The target, a YncE family protein from Burkholderiaceae: MEIDPRTDTVVARTELPGARGNHGLLIVPEFRLALIACEDNDRLLVLDMRTMKEIAAFDVGGTPDVLAYDPALRTVYVAGEAGVVSMFHVDTSHVVKIGDGRVGPDAHVVSVDAASHDAWFALKDVDGHPVLRIMAPR

The starting design, a 70-residue minibinder: LKSFELYTVALPGSEEELEAVIKFFAFRNGGGTVSDDEREELERLYEEAAKDFEERAEKSTEKQEIIEIN

Folding the sequences together gives this model.
Amino acid sequence: MEIDPRTDTVVARTELPGARGNHGLLIVPEFRLALIACEDNDRLLVLDMRTMKEIAAFDVGGTPDVLAYDPALRTVYVAGEAGVVSMFHVDTSHVVKIGDGRVGPDAHVVSVDAASHDAWFALKDVDGHPVLRIMAPR
Amino acid sequence: LKSFELYTVALPGSEEELEAVIKFFAFRNGGGTVSDDEREELERLYEEAAKDFEERAEKSTEKQEIIEIN
């Protein structure tokens, strides 16, 4: 795949998240889903990448920003500037919201450690210093 | 999957280093691109943070919070 004149489908598999994912885009390639965090109305949109049509929408914590995905747990995390993470389970075309959690002030950046399956959140200022909050699945 | 336990860990370094670690993990999960030099430094910081977290979590029960899921 060298040139991408209709790039929104193919490029999104491996490299688009790096160039565009910082605006709340996550690709789940095994199920051909695109998940879009919409900061304007605090929604997660689920698109079927075969048709580019919306197939689901969910409420998320305020001002959603970064999404992360654990493929082993099939769990999506949507982190928002309001300090809430919203969590979803994915199986084929079925996306189900499994909960919300308060992580802390401005916890809008999240990543998953594939080895431990922990979700990591960077908080810039808790009582005057930066901290890492780690959400461990049980 | 029944719940999540939430822990707080203070990391040495700046908030920019902390954000760089988080962005590197987003890249590993398909969220970004980093140079070879950046990747090497971020992997080192990640390993240090993970080790420190495990040590603190094992020693403290007062920092655990539970997030229930459906």

The site lay mostly on the target's β-strands. It included the stretch from V131 to R138, nonpolar side chains such as Y77, M87, I98 and W120, and charged ones such as D113 and K124. All structures and effects on binding described here were computed rather than measured, and may be mistaken.

Trial 1 made E15→I in the binder's first helix, and it ranked about level with the starting design. Neither version could be placed reliably on the target, so no contacts could be assigned to this exchange of an acidic side chain for a nonpolar one. E15 stayed.

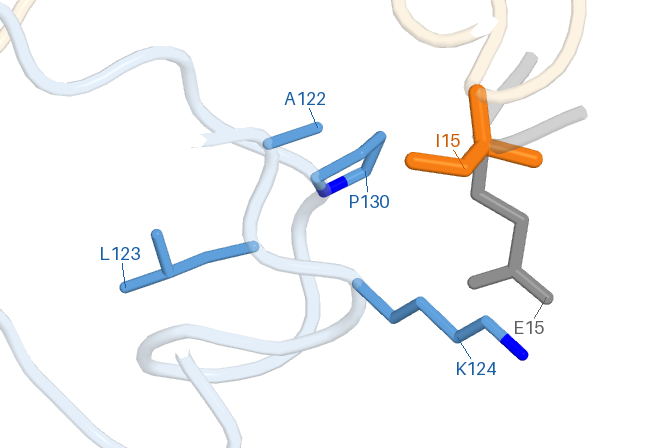
Binder mutation E15→I, with the old side chain in gray, the new one in orange, and target residues A122, L123, K124 and P130 in blue. In every panel, a dashed line is a polar contact in that particular model; a bond that most other predictions lack is treated as absent in the text.

Trial 2, L6→D in the binder's first strand, underperformed the starting design in silico. Again there was no dependable placement to explain the result. Aspartate generally suits β-strands poorly, which may have mattered.

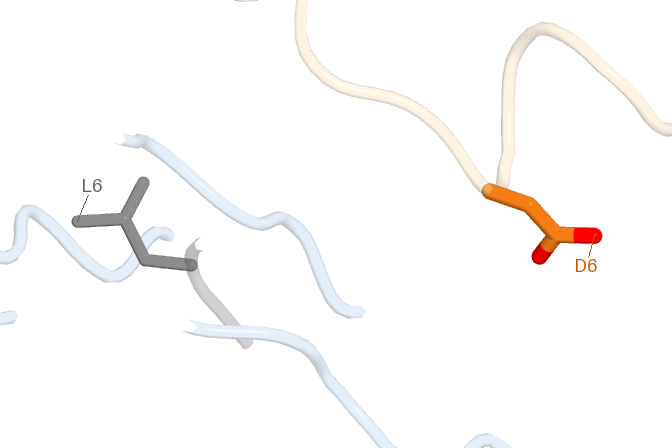
L6→D, with the old binder laid onto the new pose and no target residue near enough to draw.

Trial 3 introduced G31→Q in a binder loop and ranked higher than the starting design. The binder now took up a defined position, with Q31 resting against target V66. Glutamine supplies a side chain and restricts the backbone more than glycine does, and either could have contributed. This became the best design so far.

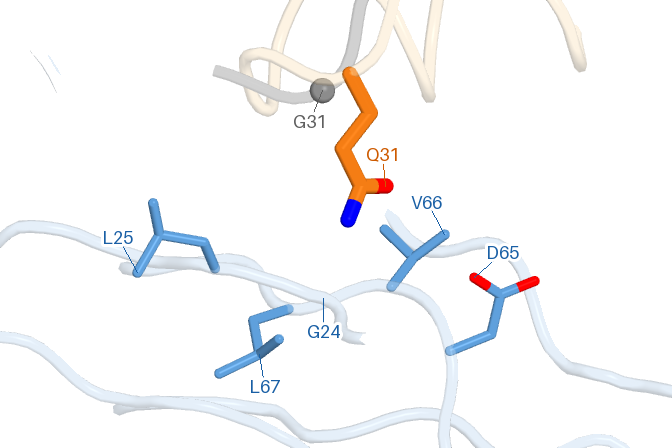
G31→Q near target D65, V66 and L67, with the old binder laid onto the new pose.

In trial 4, E5→D + T8→S, both in the first strand, was expected to hurt. Binder D5 preserved the backbone hydrogen bond to target A136 and the salt bridge to target R138. Binder S8 still hydrogen-bonded to target R133 but no longer packed against it or target V131, while binder F25 gained contact with target L132. Losing threonine's methyl group was a plausible cost, though neither mutation was tested alone.

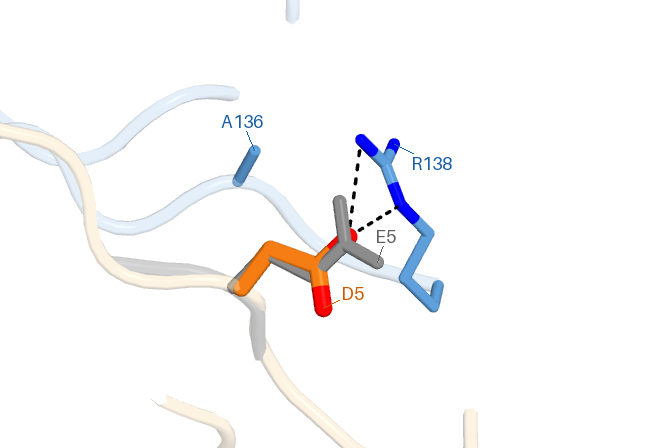
E5→D beside target A136 and R138.

Trial 5, E38→Q in the second helix, ranked far lower than the best design so far. Binder E38 had made no lasting contact with the target, yet the variant lost its reliable placement. The contacts did not explain this, although the negative charge may have mattered within the binder.

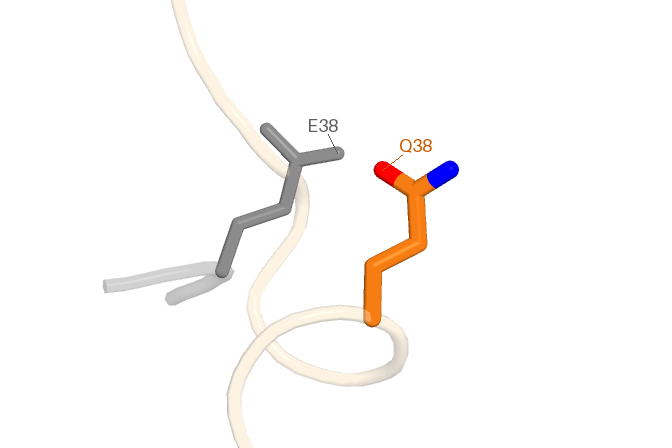
E38→Q, with the variant laid onto the earlier design's pose and no target residue near enough to draw.

Trial 6 returned to the first strand with L6→I, which underperformed in silico. Like leucine, isoleucine lay against target R133 and M135. Elsewhere, however, binder F4 lost contact with target A136, binder I67 with target M135, and binder N70 its backbone hydrogen bond to target I98. Branching closer to the backbone may have disturbed how the strand was seated.

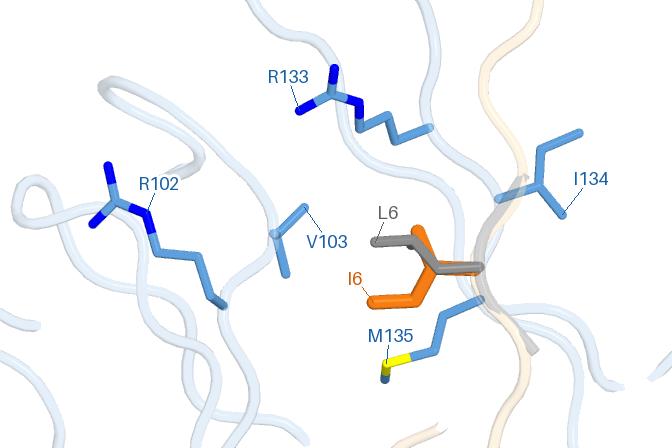
L6→I among target R102, V103, R133, I134 and M135.

In trial 7, F4→V in the same strand was expected to hurt greatly. Binder F4 had nestled among target Y77, M87, M135, A136 and P137, and with valine the binder no longer settled into a clear position. Valine was probably too small to cover this largely nonpolar patch as the aromatic ring had.

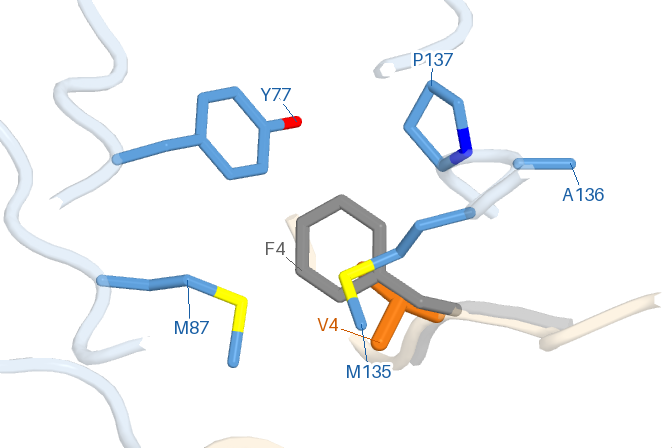
F4→V with target Y77, M87, M135, A136 and P137.

Trial 8, L6→A, ranked lower. Where leucine had packed against target R133 and M135, alanine only grazed target I134 and M135, and the binder shifted. Its E15 and L18 gained contacts, but its Y7 lost a hydrogen bond to target R138, and its I22 and F25 left target K124 and V109, respectively. Together with the aspartate and isoleucine results, this suggested that position 6 favored leucine's particular nonpolar shape and reach.

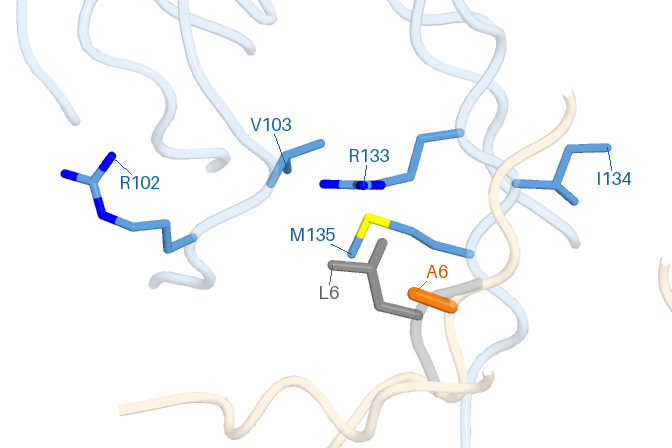
L6→A among target R102, V103, R133, I134 and M135.

Trial 9 combined L1→R + F4→L and underperformed by a wide margin in silico. Binder L1, at the chain's tip, had touched target P137, part of the patch under binder F4. The variant could not be placed with confidence. This fitted the need for a ring suggested by trial 7, but the new arginine could also have been responsible.

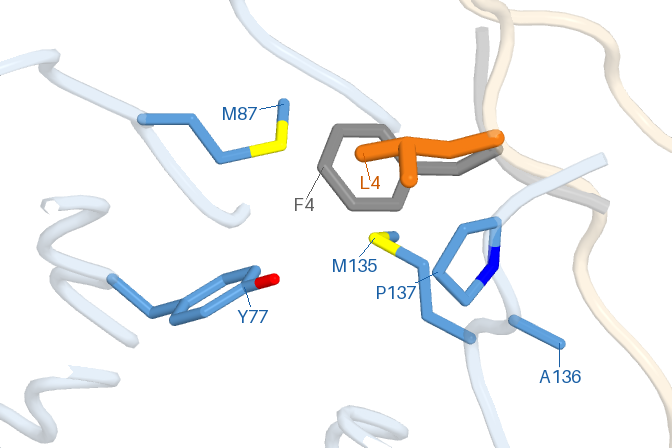
F4→L with target Y77, M87, M135, A136 and P137.

Trial 10 paired A26→S + N70→Q, in the first helix and at the C-terminus, and ranked lower. Binder A26 had brushed target V109, whereas the more polar serine made no persistent contact. Binder Q70 kept the backbone hydrogen bond to target I98, and binder Y46 gained a hydrogen bond to target D113. These small changes offered no clear explanation, and G31→Q remained the only mutation retained.

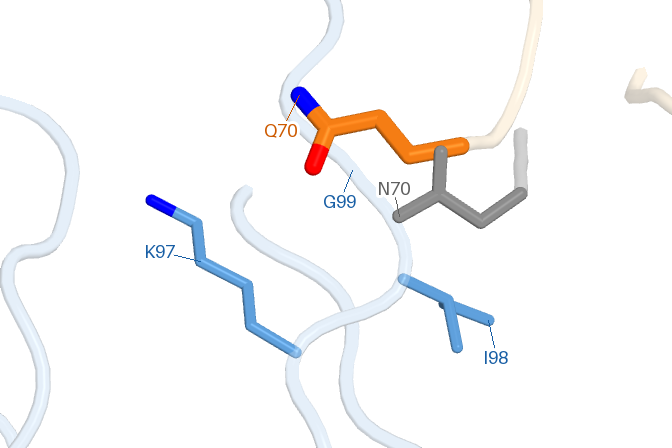
N70→Q beside target K97, I98 and G99.

In trial 11, F25→L + L42→Y, in the first and second helices, strongly outperformed the best design so far in silico. Binder F25 had spread over target V109 to S111 and W120 to A122, while the smaller leucine sat against target S111, D113 and W120. Binder E15 gained a salt bridge with target K124, and binder L18 reached target L123. In exchange, binder I22 left target K124, binder N29 left target V66, and binder R28 lost a hydrogen bond to the backbone of target V112.

Leucine may have let the first helix settle more comfortably on the target's strands. Binder position 42 had no lasting target contact before or after, but tyrosine could have acted through the fold, so the credit belonged to the pair. Both were carried forward.

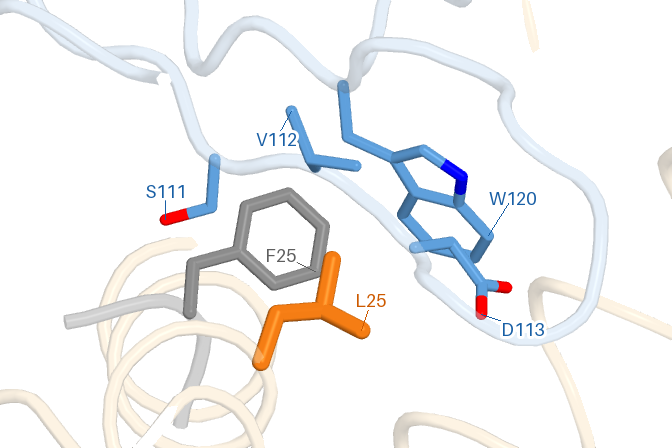
F25→L with target S111, V112, D113 and W120, the old binder laid onto the new pose.

Trial 12 placed A10→P in the loop after the first strand, a mutation that was expected to help. Alanine had made no consistent contact, and proline only skimmed target P130 and V131. Binder L11 lost contact with target L132, and binder E19 its salt bridge with target K124. The contacts hardly accounted for the gain, so proline may instead have stiffened the link between strand and helix. It joined the best design so far.

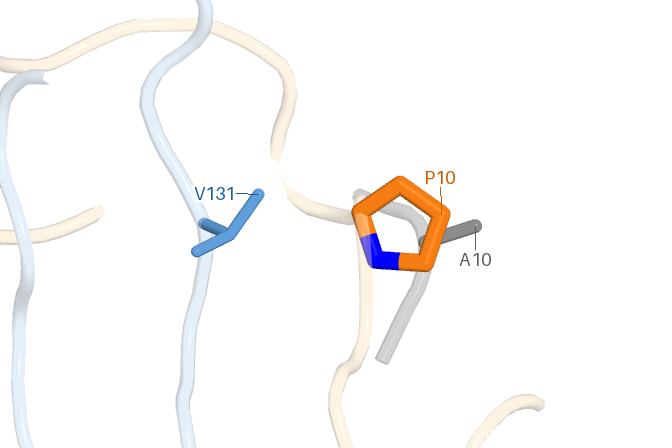
A10→P beside target V131.

With S3→V in the first strand, trial 13 ranked lower. Valine kept the backbone hydrogen bond to target R138, and binder I69 gained contact with target G99. However, binder K2 lost its own backbone bond to target R138, and binder L1 and F4 parted from target P137 and Y77, respectively. Although valine usually suits strands, its bulk seemed to loosen this end of the interface.

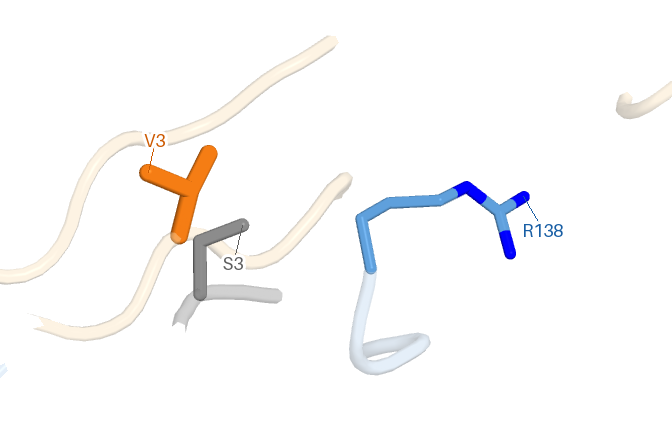
S3→V beside target R138.

Trial 14, F27→W in the first helix, left the ranking essentially unchanged. Neither aromatic side chain engaged the target consistently, which probably explained the tolerance, although binder V9 lost contact with target I134. The mutation was not kept.

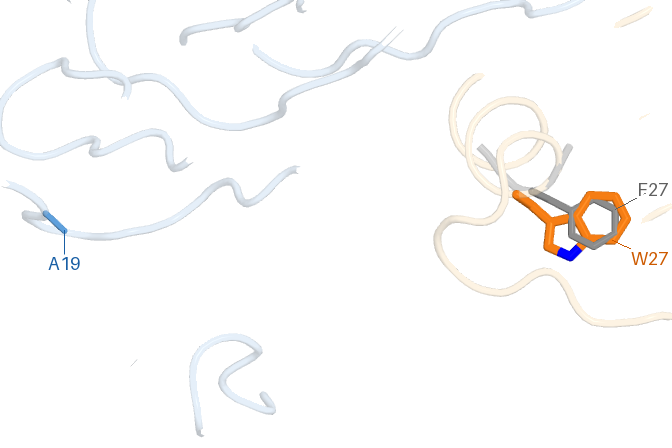
F27→W with target A19.

In trial 15, the loop mutation Q31→W underperformed severely in silico. By now binder Q31 had no stable target contact, and tryptophan made none either. Binder N29 gained a hydrogen bond to target S111, while binder I22 came away from target W120. The bulky ring may have displaced the adjoining helix, but the contacts did little to explain so large a drop.

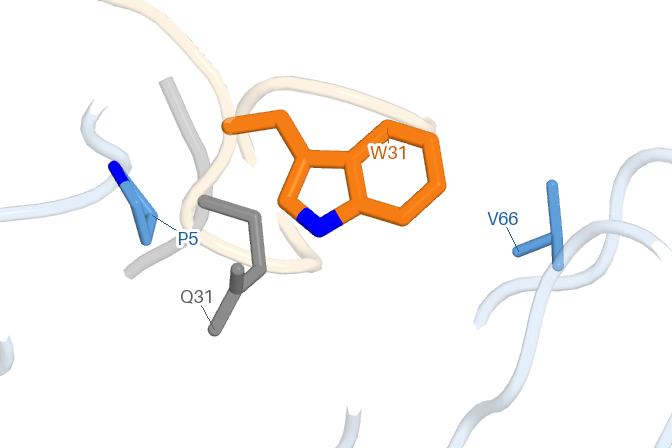
Q31→W with target P5 and V66, the old binder laid onto the new pose.

Trial 16 made L18→V in the first helix, and it was expected to hurt. Valine touched the same target residues as leucine: A122, P130, V131 and L132. Binder V21 gained contact with target L132, while binder Y46 stopped packing against target D113. The shorter side chain probably filled the same space less snugly, and leucine stayed.

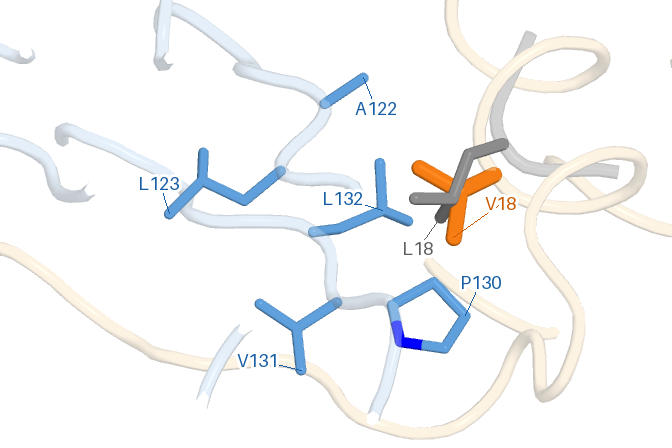
L18→V among target A122, L123, P130, V131 and L132.

The best design overall came from trial 12 and carried A10→P + F25→L + G31→Q + L42→Y. It ranked far higher than the start and had a confidently predicted interface.

Its sequence: LKSFELYTVPLPGSEEELEAVIKFLAFRNGQGTVSDDEREEYERLYEEAAKDFEERAEKSTEKQEIIEIN

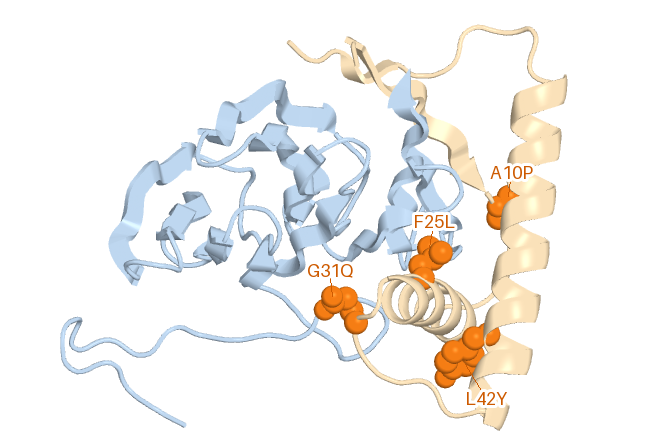
The whole final complex, with the target in pale blue, the binder in pale orange, and side chains that differ from the start as orange spheres.

The predictions favored a binder that paired a strand with the target's, through backbone hydrogen bonds from binder K2, S3, E5, Y7 and V9 to target R138, A136, I134 and L132. Along that strand they preferred serine to valine at 3, phenylalanine at 4 for the patch around target Y77 and M87, and leucine at 6 against target R133 and M135. Binder E5 formed a salt bridge with target R138, binder T8 and E65 made polar contacts with target R133, and binder I67 and I69 extended the nonpolar cover.

On the helices, the favored design had leucine at 18 and, in company with Y42, at 25. Binder V21, I22, L25, Y46, A49 and A50 surrounded target W120, while binder R28 and Y46 gave target D113 polar partners. In the binder's loops, proline at 10 and glutamine at 31 were preferred despite little direct contact. The predictions argued against shrinking binder F4, L6 or L18, adding β-branching at 3 or 6, placing tryptophan at 31, or replacing E38 with glutamine, even though that residue had no lasting contact with the target.